Mutating an antibody Fv against a SnoaL-like protein

The target is a SnoaL-like domain-containing protein from Actinomycetes, possibly a single domain of it.

Target sequence: MPENPAALFRRATDLLLAHDMAGFTALYADDAVMEFPFVPPGWPQRLEGREAVESYLDGYTDRFDIQRVLDLVVHETTDPQVIVAELAIGGRVLPSGEAYTARYVAVLTVADDRIRHYRDYWNPLPLVAGTTGGSWGPSSPGTPVEGGNA

Starting Fv, numbered sequentially along each chain: VH: QVQLVQSGAEVKKPGASVKVSCKASGYIDDNTAISWVRQAPGQGIEWMGWIVLGNGKANYAQKVQGRVTMTTDRSTSTAYMDLRSLRSDDTAVYYCARMYAYEFFGTLKRIPSAVWGQGTTVTVSS VL: DVVMTQSPLSLPVTLGQPASISCRSSQSLVRSKGRTDLNWFQQRPGQSPRRLIYKASRRLSGVPDRFSGSGSGTDFTLKISRVEAEDVGFYYCMQSTYRRDTFGGGTKVEIK

A model of the two together, with the target as the first chain:
Amino acid sequence: MPENPAALFRRATDLLLAHDMAGFTALYADDAVMEFPFVPPGWPQRLEGREAVESYLDGYTDRFDIQRVLDLVVHETTDPQVIVAELAIGGRVLPSGEAYTARYVAVLTVADDRIRHYRDYWNPLPLVAGTTGGSWGPSSPGTPVEGGNA
Amino acid sequence: QVQLVQSGAEVKKPGASVKVSCKASGYIDDNTAISWVRQAPGQGIEWMGWIVLGNGKANYAQKVQGRVTMTTDRSTSTAYMDLRSLRSDDTAVYYCARMYAYEFFGTLKRIPSAVWGQGTTVTVSS
Amino acid sequence: DVVMTQSPLSLPVTLGQPASISCRSSQSLVRSKGRTDLNWFQQRPGQSPRRLIYKASRRLSGVPDRFSGSGSGTDFTLKISRVEAEDVGFYYCMQSTYRRDTFGGGTKVEIK
Repeated sequence: MPENPAALFRRATDLLLAHDMAGFTALYADDAVMEFPFVPPGWPQRLEGREAVESYLDGYTDRFDIQRVLDLVVHETTDPQVIVAELAIGGRVLPSGEAYTARYVAVLTVADDRIRHYRDYWNPLPLVAGTTGGSWGPSSPGTPVEGGNA
Repeated sequence: QVQLVQSGAEVKKPGASVKVSCKASGYIDDNTAISWVRQAPGQGIEWMGWIVLGNGKANYAQKVQGRVTMTTDRSTSTAYMDLRSLRSDDTAVYYCARMYAYEFFGTLKRIPSAVWGQGTTVTVSS
Repeated sequence: DVVMTQSPLSLPVTLGQPASISCRSSQSLVRSKGRTDLNWFQQRPGQSPRRLIYKASRRLSGVPDRFSGSGSGTDFTLKISRVEAEDVGFYYCMQSTYRRDTFGGGTKVEIK
């Protein structure tokens, strides 16, 4: 039976937490598209193909150790292939070990048990906060946290 | 879909220069980069350099450093490779290929693609 | 610059039989977490190069499953499980791990 998009997304988050990036990347179709509508200038706006998605994720996981899911809400839409997910994650910035959280809204299209389109509305505000002279510099995402956000 | 269309074949004398164009169509943004390679007759493939369309940043292979200039025209989505002081061993087919290039936490990331131009034959003969 | 050395330089094969091409790099191509940016290209006679394999073992879209890549570190292999007539041509490995891309010298595959 085809896996519904919400179940596929939950499996994707489990693979991220297990640091199984090969398994996570395999959830994308060969010709999948990933978009980032809220990125600052100089950041990737659109990645075409699974190879490009893998390369982006390699860069992300080199800097961020994803340790837990703090919140996950999945909204089904009138299109059975499309979902909207609200996701919050927590972990640590590498190599410093500083705690971070990130909150995302993602719009996914799933067909043939593969992610065909992933629109990632990630929160750029930690980048803006980090540009004012902290240890982060202008390209650093994430906001230090005082403890677990839940 | 993205297509790369290159300029036509060139015949040049030693000491001259050649400028090959590579026009991109389809989805193009400021993080699109064009890589240039060449292939001499009966030889393998040699990388020459790359240029980012958005900011004009280029990186050149050591063997052609000082003789090559890569430029872009953003209004036409066209990249150019200008090779000067031509020698007979510059005779080759020159290819352009699309990739992405962007900075990610201070590190330049390159994401190659499968999109290649059709090639431009440059012949340098006395 | 990283030197990429291929063997054999010429590989005559019988149709339907396997083929294997080796590629060795002068420096390790291991990225963080064991990831390797090693590519394989096919160039059919009179055509532009076509990329077949990325990250040592991943096929690009539209590449037949008879092509497979393996290896890590400095030693890499491209295999064709059953050679078909359309597989005739040159094959190149290429590293994109370091800032300057470098290609192997190529392997000519031909039907004997």

All structures and binding changes here are a computational model's predictions, not observations.

The first round makes heavy P112Y in CDR-H3, where the proline only grazes target Glu51. With P112Y applied, predicted binding is maintained. The tyrosine also just brushes Glu51, so the larger ring apparently finds nothing to grip, and the starting design stays.

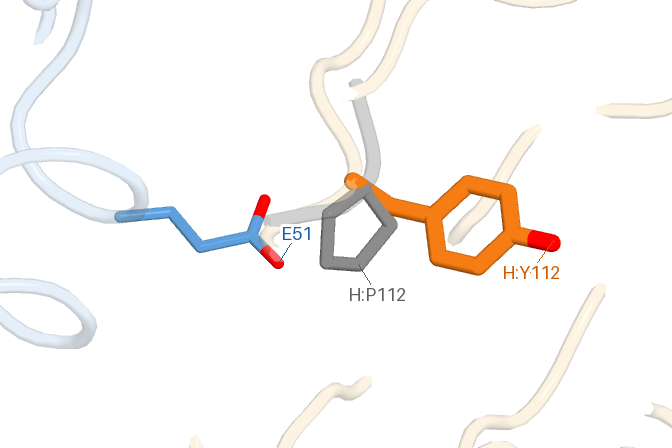
Heavy P112Y beside target Glu51, with the old side chain gray, the new one orange and target residues blue. The close-ups each come from a single predicted structure, whose polar contacts are dashed; a bond that most other predictions lack is treated as absent in the text.

Round two combines heavy I111P with light R35H and Y54Q. Heavy Ile111 rests on target Ala52 and Ser55, light Arg35 forms salt bridges with target Asp58 and Asp62, and light Tyr54 lies against target Glu51 and hydrogen-bonds to Glu54. Following these mutations, the complex shows severely impaired predicted binding. No reliable pose emerges. Histidine is shorter than arginine and mostly neutral, glutamine lacks the ring, and proline constrains the loop; any could contribute.

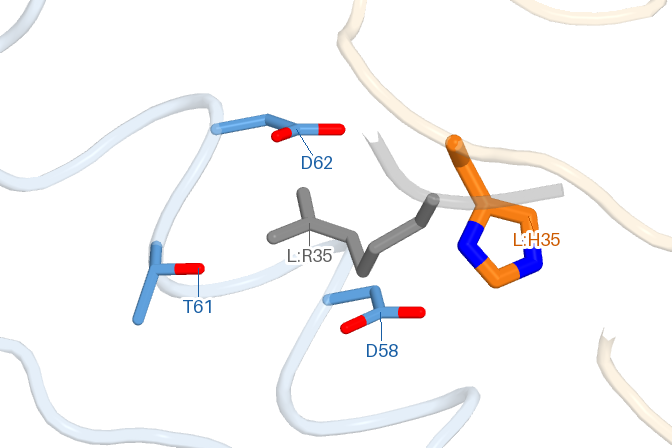
Light R35H, laid onto the earlier design's pose, with target Asp58, Thr61 and Asp62.

Round three tries heavy Y102W in CDR-H3, where the tyrosine sits against target Pro44 and Tyr56. Carrying Y102W, the binder is predicted to be no different from the best design so far. The indole adds target Ser55 and heavy Lys109 gains hydrogen bonds to the target backbone, but heavy Phe104 and light Lys33 lose contacts. These changes may cancel, and the mutation is not kept.

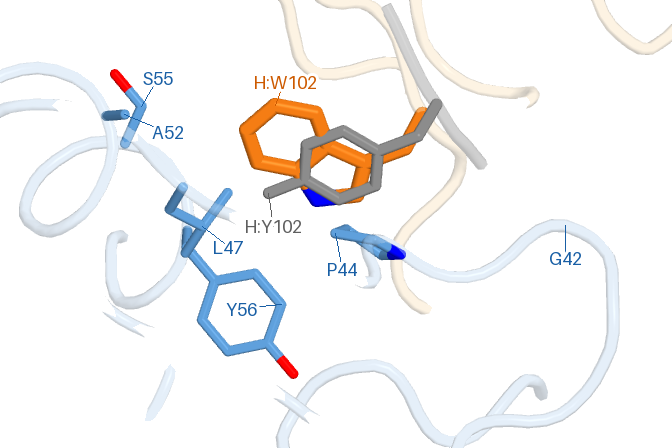
Heavy Y102W among target Gly42, Pro44, Leu47, Ala52, Ser55 and Tyr56.

Round four, heavy F105N, replaces a CDR-H3 ring lying on target Arg63 and Phe64. For binding this target, F105N is computed to be unfavorable. Asparagine makes no lasting contact, the pose moves, and neighboring heavy Phe104 leaves target Gly59 and Tyr60. A small polar group probably cannot replace the ring's broad nonpolar face.

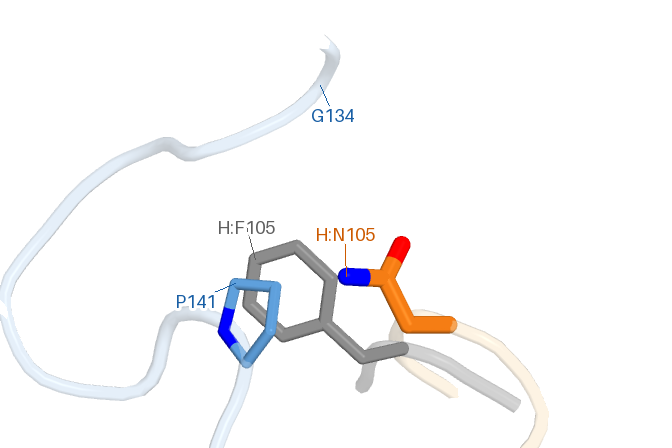
Heavy F105N, with the old binder laid onto the new pose, near target Gly134 and Pro141.

Round five pairs light R35P and R58Q. These arginines form salt bridges to the target helix, the first with Asp58 and Asp62, the second with Glu54. With both mutations in place, the modelled binder plausibly binds worse. Proline still touches Asp58 and glutamine skims Glu54, but the salt bridges vanish and the pose changes. Lost charge pairing is the likely cost.

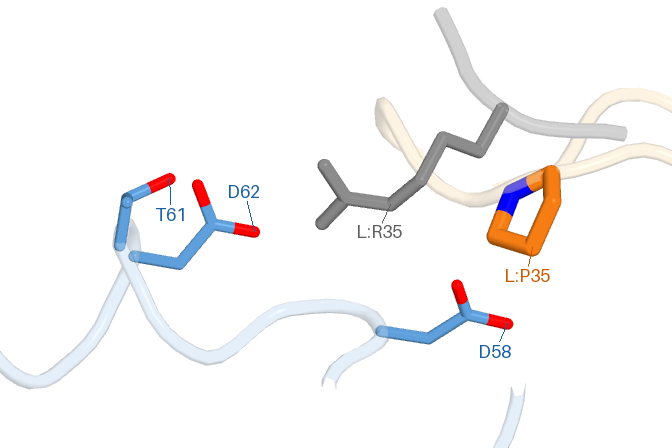
Light R35P with target Asp58, Thr61 and Asp62.

Round six makes heavy Y100Q, at a CDR-H3 tyrosine that hardly reaches target Arg46 and Glu48. One would expect this variant to bind more tightly than the best design so far, and it takes over. Glutamine lies against Glu48 and hydrogen-bonds to its backbone, while heavy Tyr102 picks up target Leu47. A flexible amide seems to suit this strand better than a rigid ring.

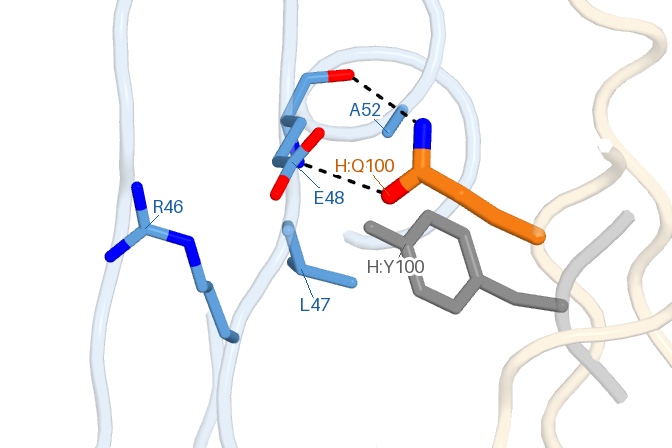
Heavy Y100Q with target Arg46, Leu47, Glu48 and Ala52.

Round seven combines heavy G54Y and Y102W. Gly54, in CDR-H2, has no stable contact; Tyr102 touches target Pro44, Leu47 and Tyr56, and hydrogen-bonds to the Tyr56 backbone. With the pair applied, predicted binding is enhanced, and both are carried forward. The new tyrosine covers target Pro41 and Gly42, while tryptophan gives up the hydrogen bond but adds Ala52 and Ser55. Heavy Asp30 also engages target Gln45. Broader packing probably helps, though Y102W alone was neutral in an earlier background and G54Y is never tested alone.

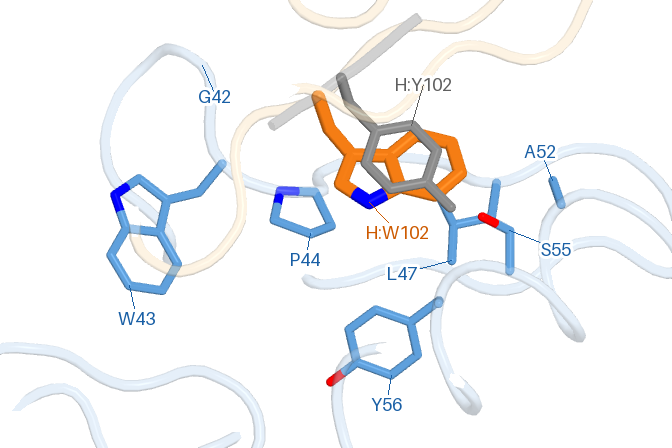
Heavy Y102W with target Gly42, Trp43, Pro44, Leu47, Ala52, Ser55 and Tyr56.

Round eight tries heavy I111V and light R58K. The isoleucine now sits on target Glu51 and Ala52, and the arginine pairs with target Glu54. Following these mutations, the modelled complex shows impaired binding. Both replacements keep those contacts, yet the pose moves and heavy Phe104 loses target Tyr56. The contacts at the mutated sites do not explain the decline.

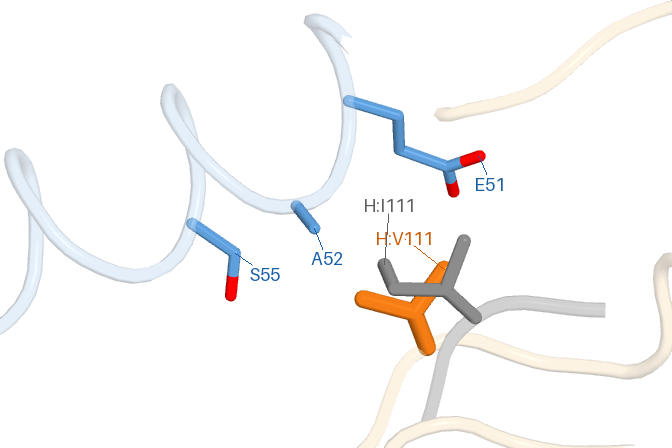
Heavy I111V with target Glu51, Ala52 and Ser55.

Round nine again swaps light Arg58, the partner of target Glu54, by R58K, now with heavy E103Y. Heavy Glu103 makes a backbone-to-backbone hydrogen bond with target Gly42. Carrying both, the binder is predicted to match the best design so far, which stays. Both interactions survive and the tyrosine reaches target Pro144, but heavy Asp30 lets go of Gln45. This hints that valine was the trouble in round eight, unless E103Y is masking a cost of lysine.

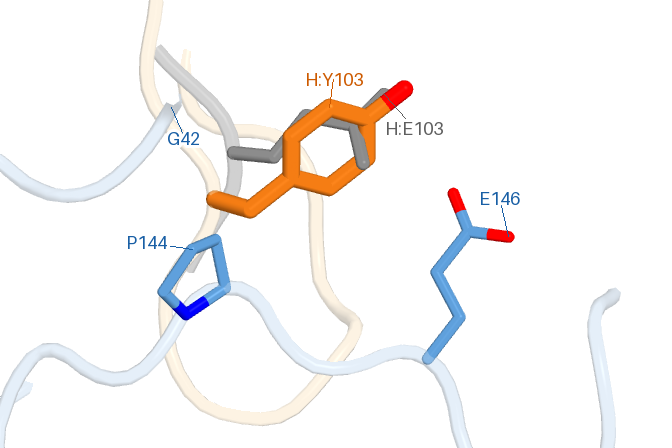
Heavy E103Y with target Gly42, Pro144 and Glu146.

Round ten brings together heavy D29T, V52I and E103Y. Asp29, in CDR-H1, brushes target Gln45 and Arg46, Val52 has no persistent contact, and Glu103 has its backbone bond to Gly42. The combination is computed to be favorable and becomes the best design so far. Threonine settles onto Gln45 and Arg46, tyrosine keeps the bond and leans on Gly42, and isoleucine stays off the target. Heavy Asp30 gains hydrogen bonds to target Gly42 and Gln45, and heavy Phe105 reaches Trp43. The fit around this target loop appears closer, though no single mutation can take the credit.

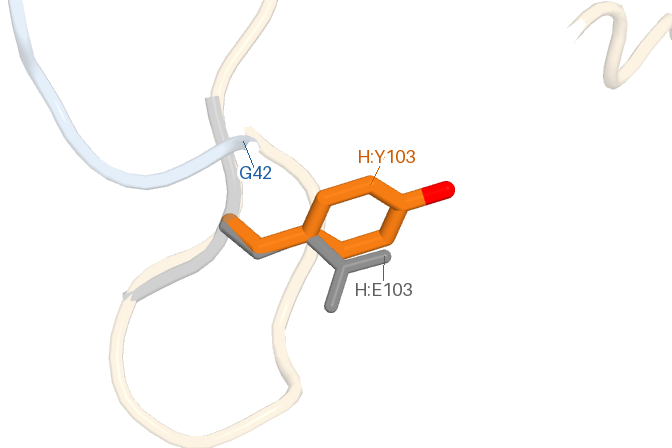
Heavy E103Y with target Gly42.

Round eleven makes heavy N31V in CDR-H1. The asparagine hydrogen-bonds to the backbone of target Trp43, Gln45 and Arg46, and contacts Pro44. With N31V in place, the binder is predicted to bind far worse. No dependable pose remains. Valine's side chain can neither donate nor accept hydrogen bonds, so it probably removes an anchor on the target's exposed backbone.

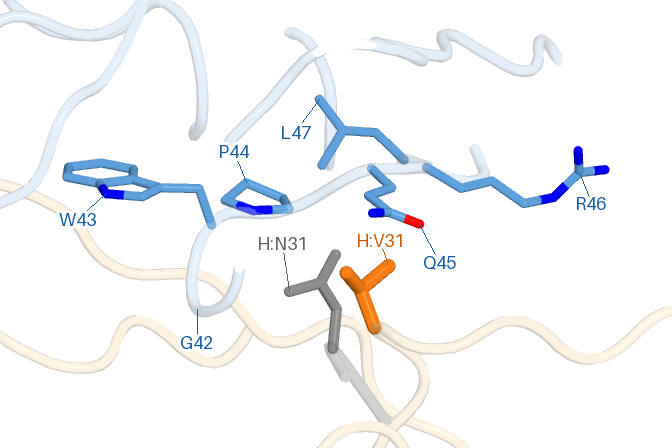
Heavy N31V with target residues Gly42 through Leu47.

Round twelve combines heavy W102F and I111V with light A56I. Trp102 spans target Pro44, Leu47, Ala52, Ser55 and Tyr56, Ile111 rests on Glu51 and Ala52, and light Ala56 makes no regular contact. One would expect this variant to bind much more weakly. Phenylalanine loses Ala52, valine keeps its partners, and the new isoleucine stays clear. The pose moves, costing heavy Asp30 and Asn31 hydrogen bonds. Two smaller side chains around Ala52 may loosen the fit, although A56I cannot be excluded.

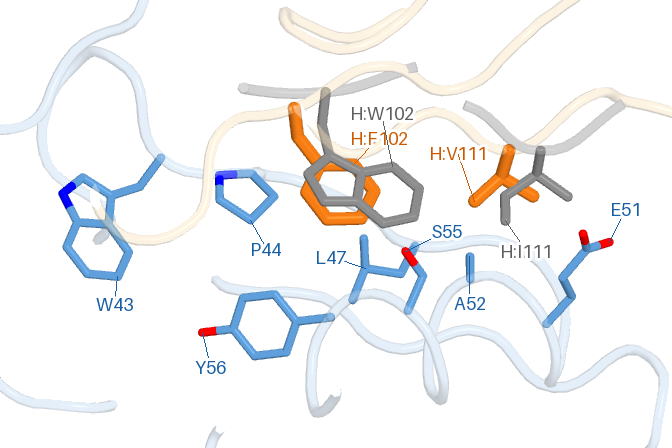
Heavy W102F and I111V with target Trp43, Pro44, Leu47, Glu51, Ala52, Ser55 and Tyr56.

Round thirteen tries heavy Y27E, F105L and I111L. Tyr27 lies on target Arg46, Phe105 on Trp43, Arg63 and Phe64, and Ile111 on Glu51 and Ala52. With these applied, predicted binding is sharply reduced. Glutamate forms no salt bridge with Arg46 and drops out of contact, Leu105 trades Trp43 for Ser135, and Leu111 keeps its neighbors in an altered pose. Losing two aromatic faces is a plausible cause.

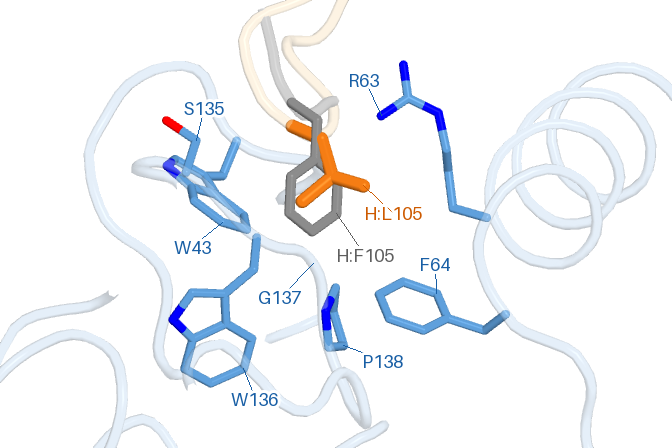
Heavy F105L with target Trp43, Arg63, Phe64 and Ser135 through Pro138.

Round fourteen makes heavy D30I and Y103W with light Y54R. Heavy Asp30 hydrogen-bonds to target Gly42 and Gln45, heavy Tyr103 holds Gly42, and light Tyr54 contacts Glu51 and Glu54. Following these mutations, the complex shows greatly impaired predicted binding. Isoleucine touches Pro41 and keeps the Gln45 bond but loses the one to Gly42, tryptophan extends to target Ser140, Pro141 and Pro144, and arginine pairs with Glu54. Heavy Thr29 and Phe104 each lose a contact. The additions apparently cannot offset disturbing the loop, though the cause is not isolated.

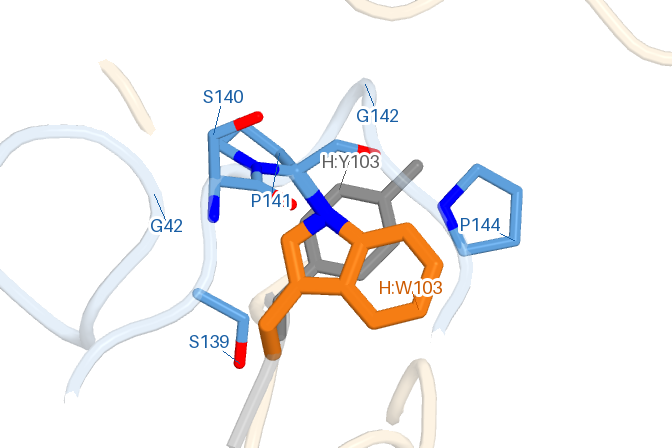
Heavy Y103W with target Gly42, Ser139 through Gly142, and Pro144.

Round fifteen combines heavy Y54I and F105L with light R35L. Heavy Tyr54 covers target Pro41 and Gly42, Phe105 touches Trp43, Arg63 and Phe64, and light Arg35 pairs with Asp58 and Asp62. Carrying these, the binder is predicted to be weaker than the best design so far. Isoleucine preserves its contacts, but heavy Leu105 retains only Arg63, light Leu35 forms no salt bridges, and light Lys55 loses its own to Asp58. Lost aromatic packing and charge pairing probably both contribute.

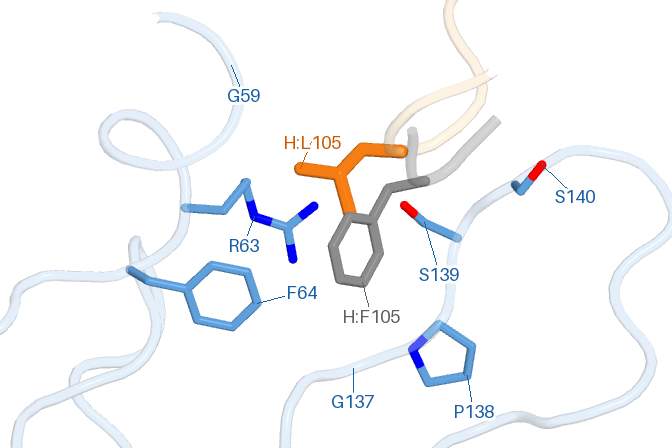
Heavy F105L with target Gly59, Arg63, Phe64 and Gly137 through Ser140.

The best design overall comes from round ten, with heavy D29T, V52I, G54Y, Y100Q, Y102W and E103Y and an unchanged light chain. It is predicted to bind far better than the start, with a confidently modelled interface.

Final sequence: VH: QVQLVQSGAEVKKPGASVKVSCKASGYITDNTAISWVRQAPGQGIEWMGWIILYNGKANYAQKVQGRVTMTTDRSTSTAYMDLRSLRSDDTAVYYCARMQAWYFFGTLKRIPSAVWGQGTTVTVSS VL: DVVMTQSPLSLPVTLGQPASISCRSSQSLVRSKGRTDLNWFQQRPGQSPRRLIYKASRRLSGVPDRFSGSGSGTDFTLKISRVEAEDVGFYYCMQSTYRRDTFGGGTKVEIK

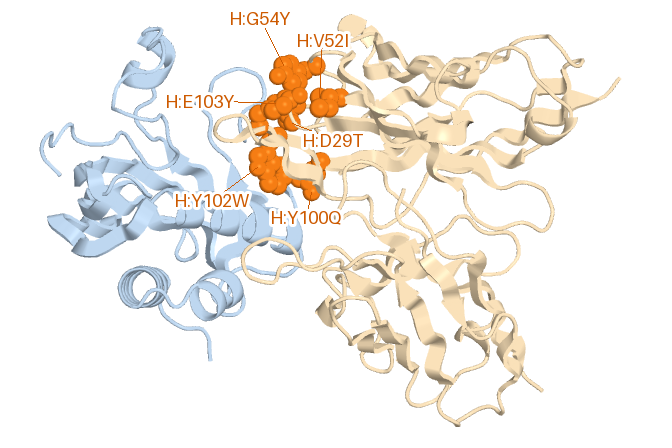
The final complex, target pale blue and binder pale orange, with side chains that differ from the start as orange spheres.

Against this target, the predictions favor polar heavy-chain side chains facing the backbone from Gly42 to Glu48. Heavy Asn31 and Gln100 have the clearest support, with Asp30 alongside and Arg98 pairing with target Glu48. Around them they favor aromatics: heavy Phe105 above all, plus Tyr27, Tyr54, Trp102, Tyr103 and Phe104, with Ile111 against target Ala52. The target's acidic helix suits positive light-chain residues, with Arg51 on Glu51, Arg58 on Glu54, Lys55 and Arg35 on Asp58, and Arg35 and Lys33 on Asp62.

The predictions argue against a nonpolar residue at heavy 31 or a small polar one at heavy 105. Less certainly, since these changes came in combinations, they also disfavor removing the charge at light 35 and replacing heavy Ile111 or light Tyr54.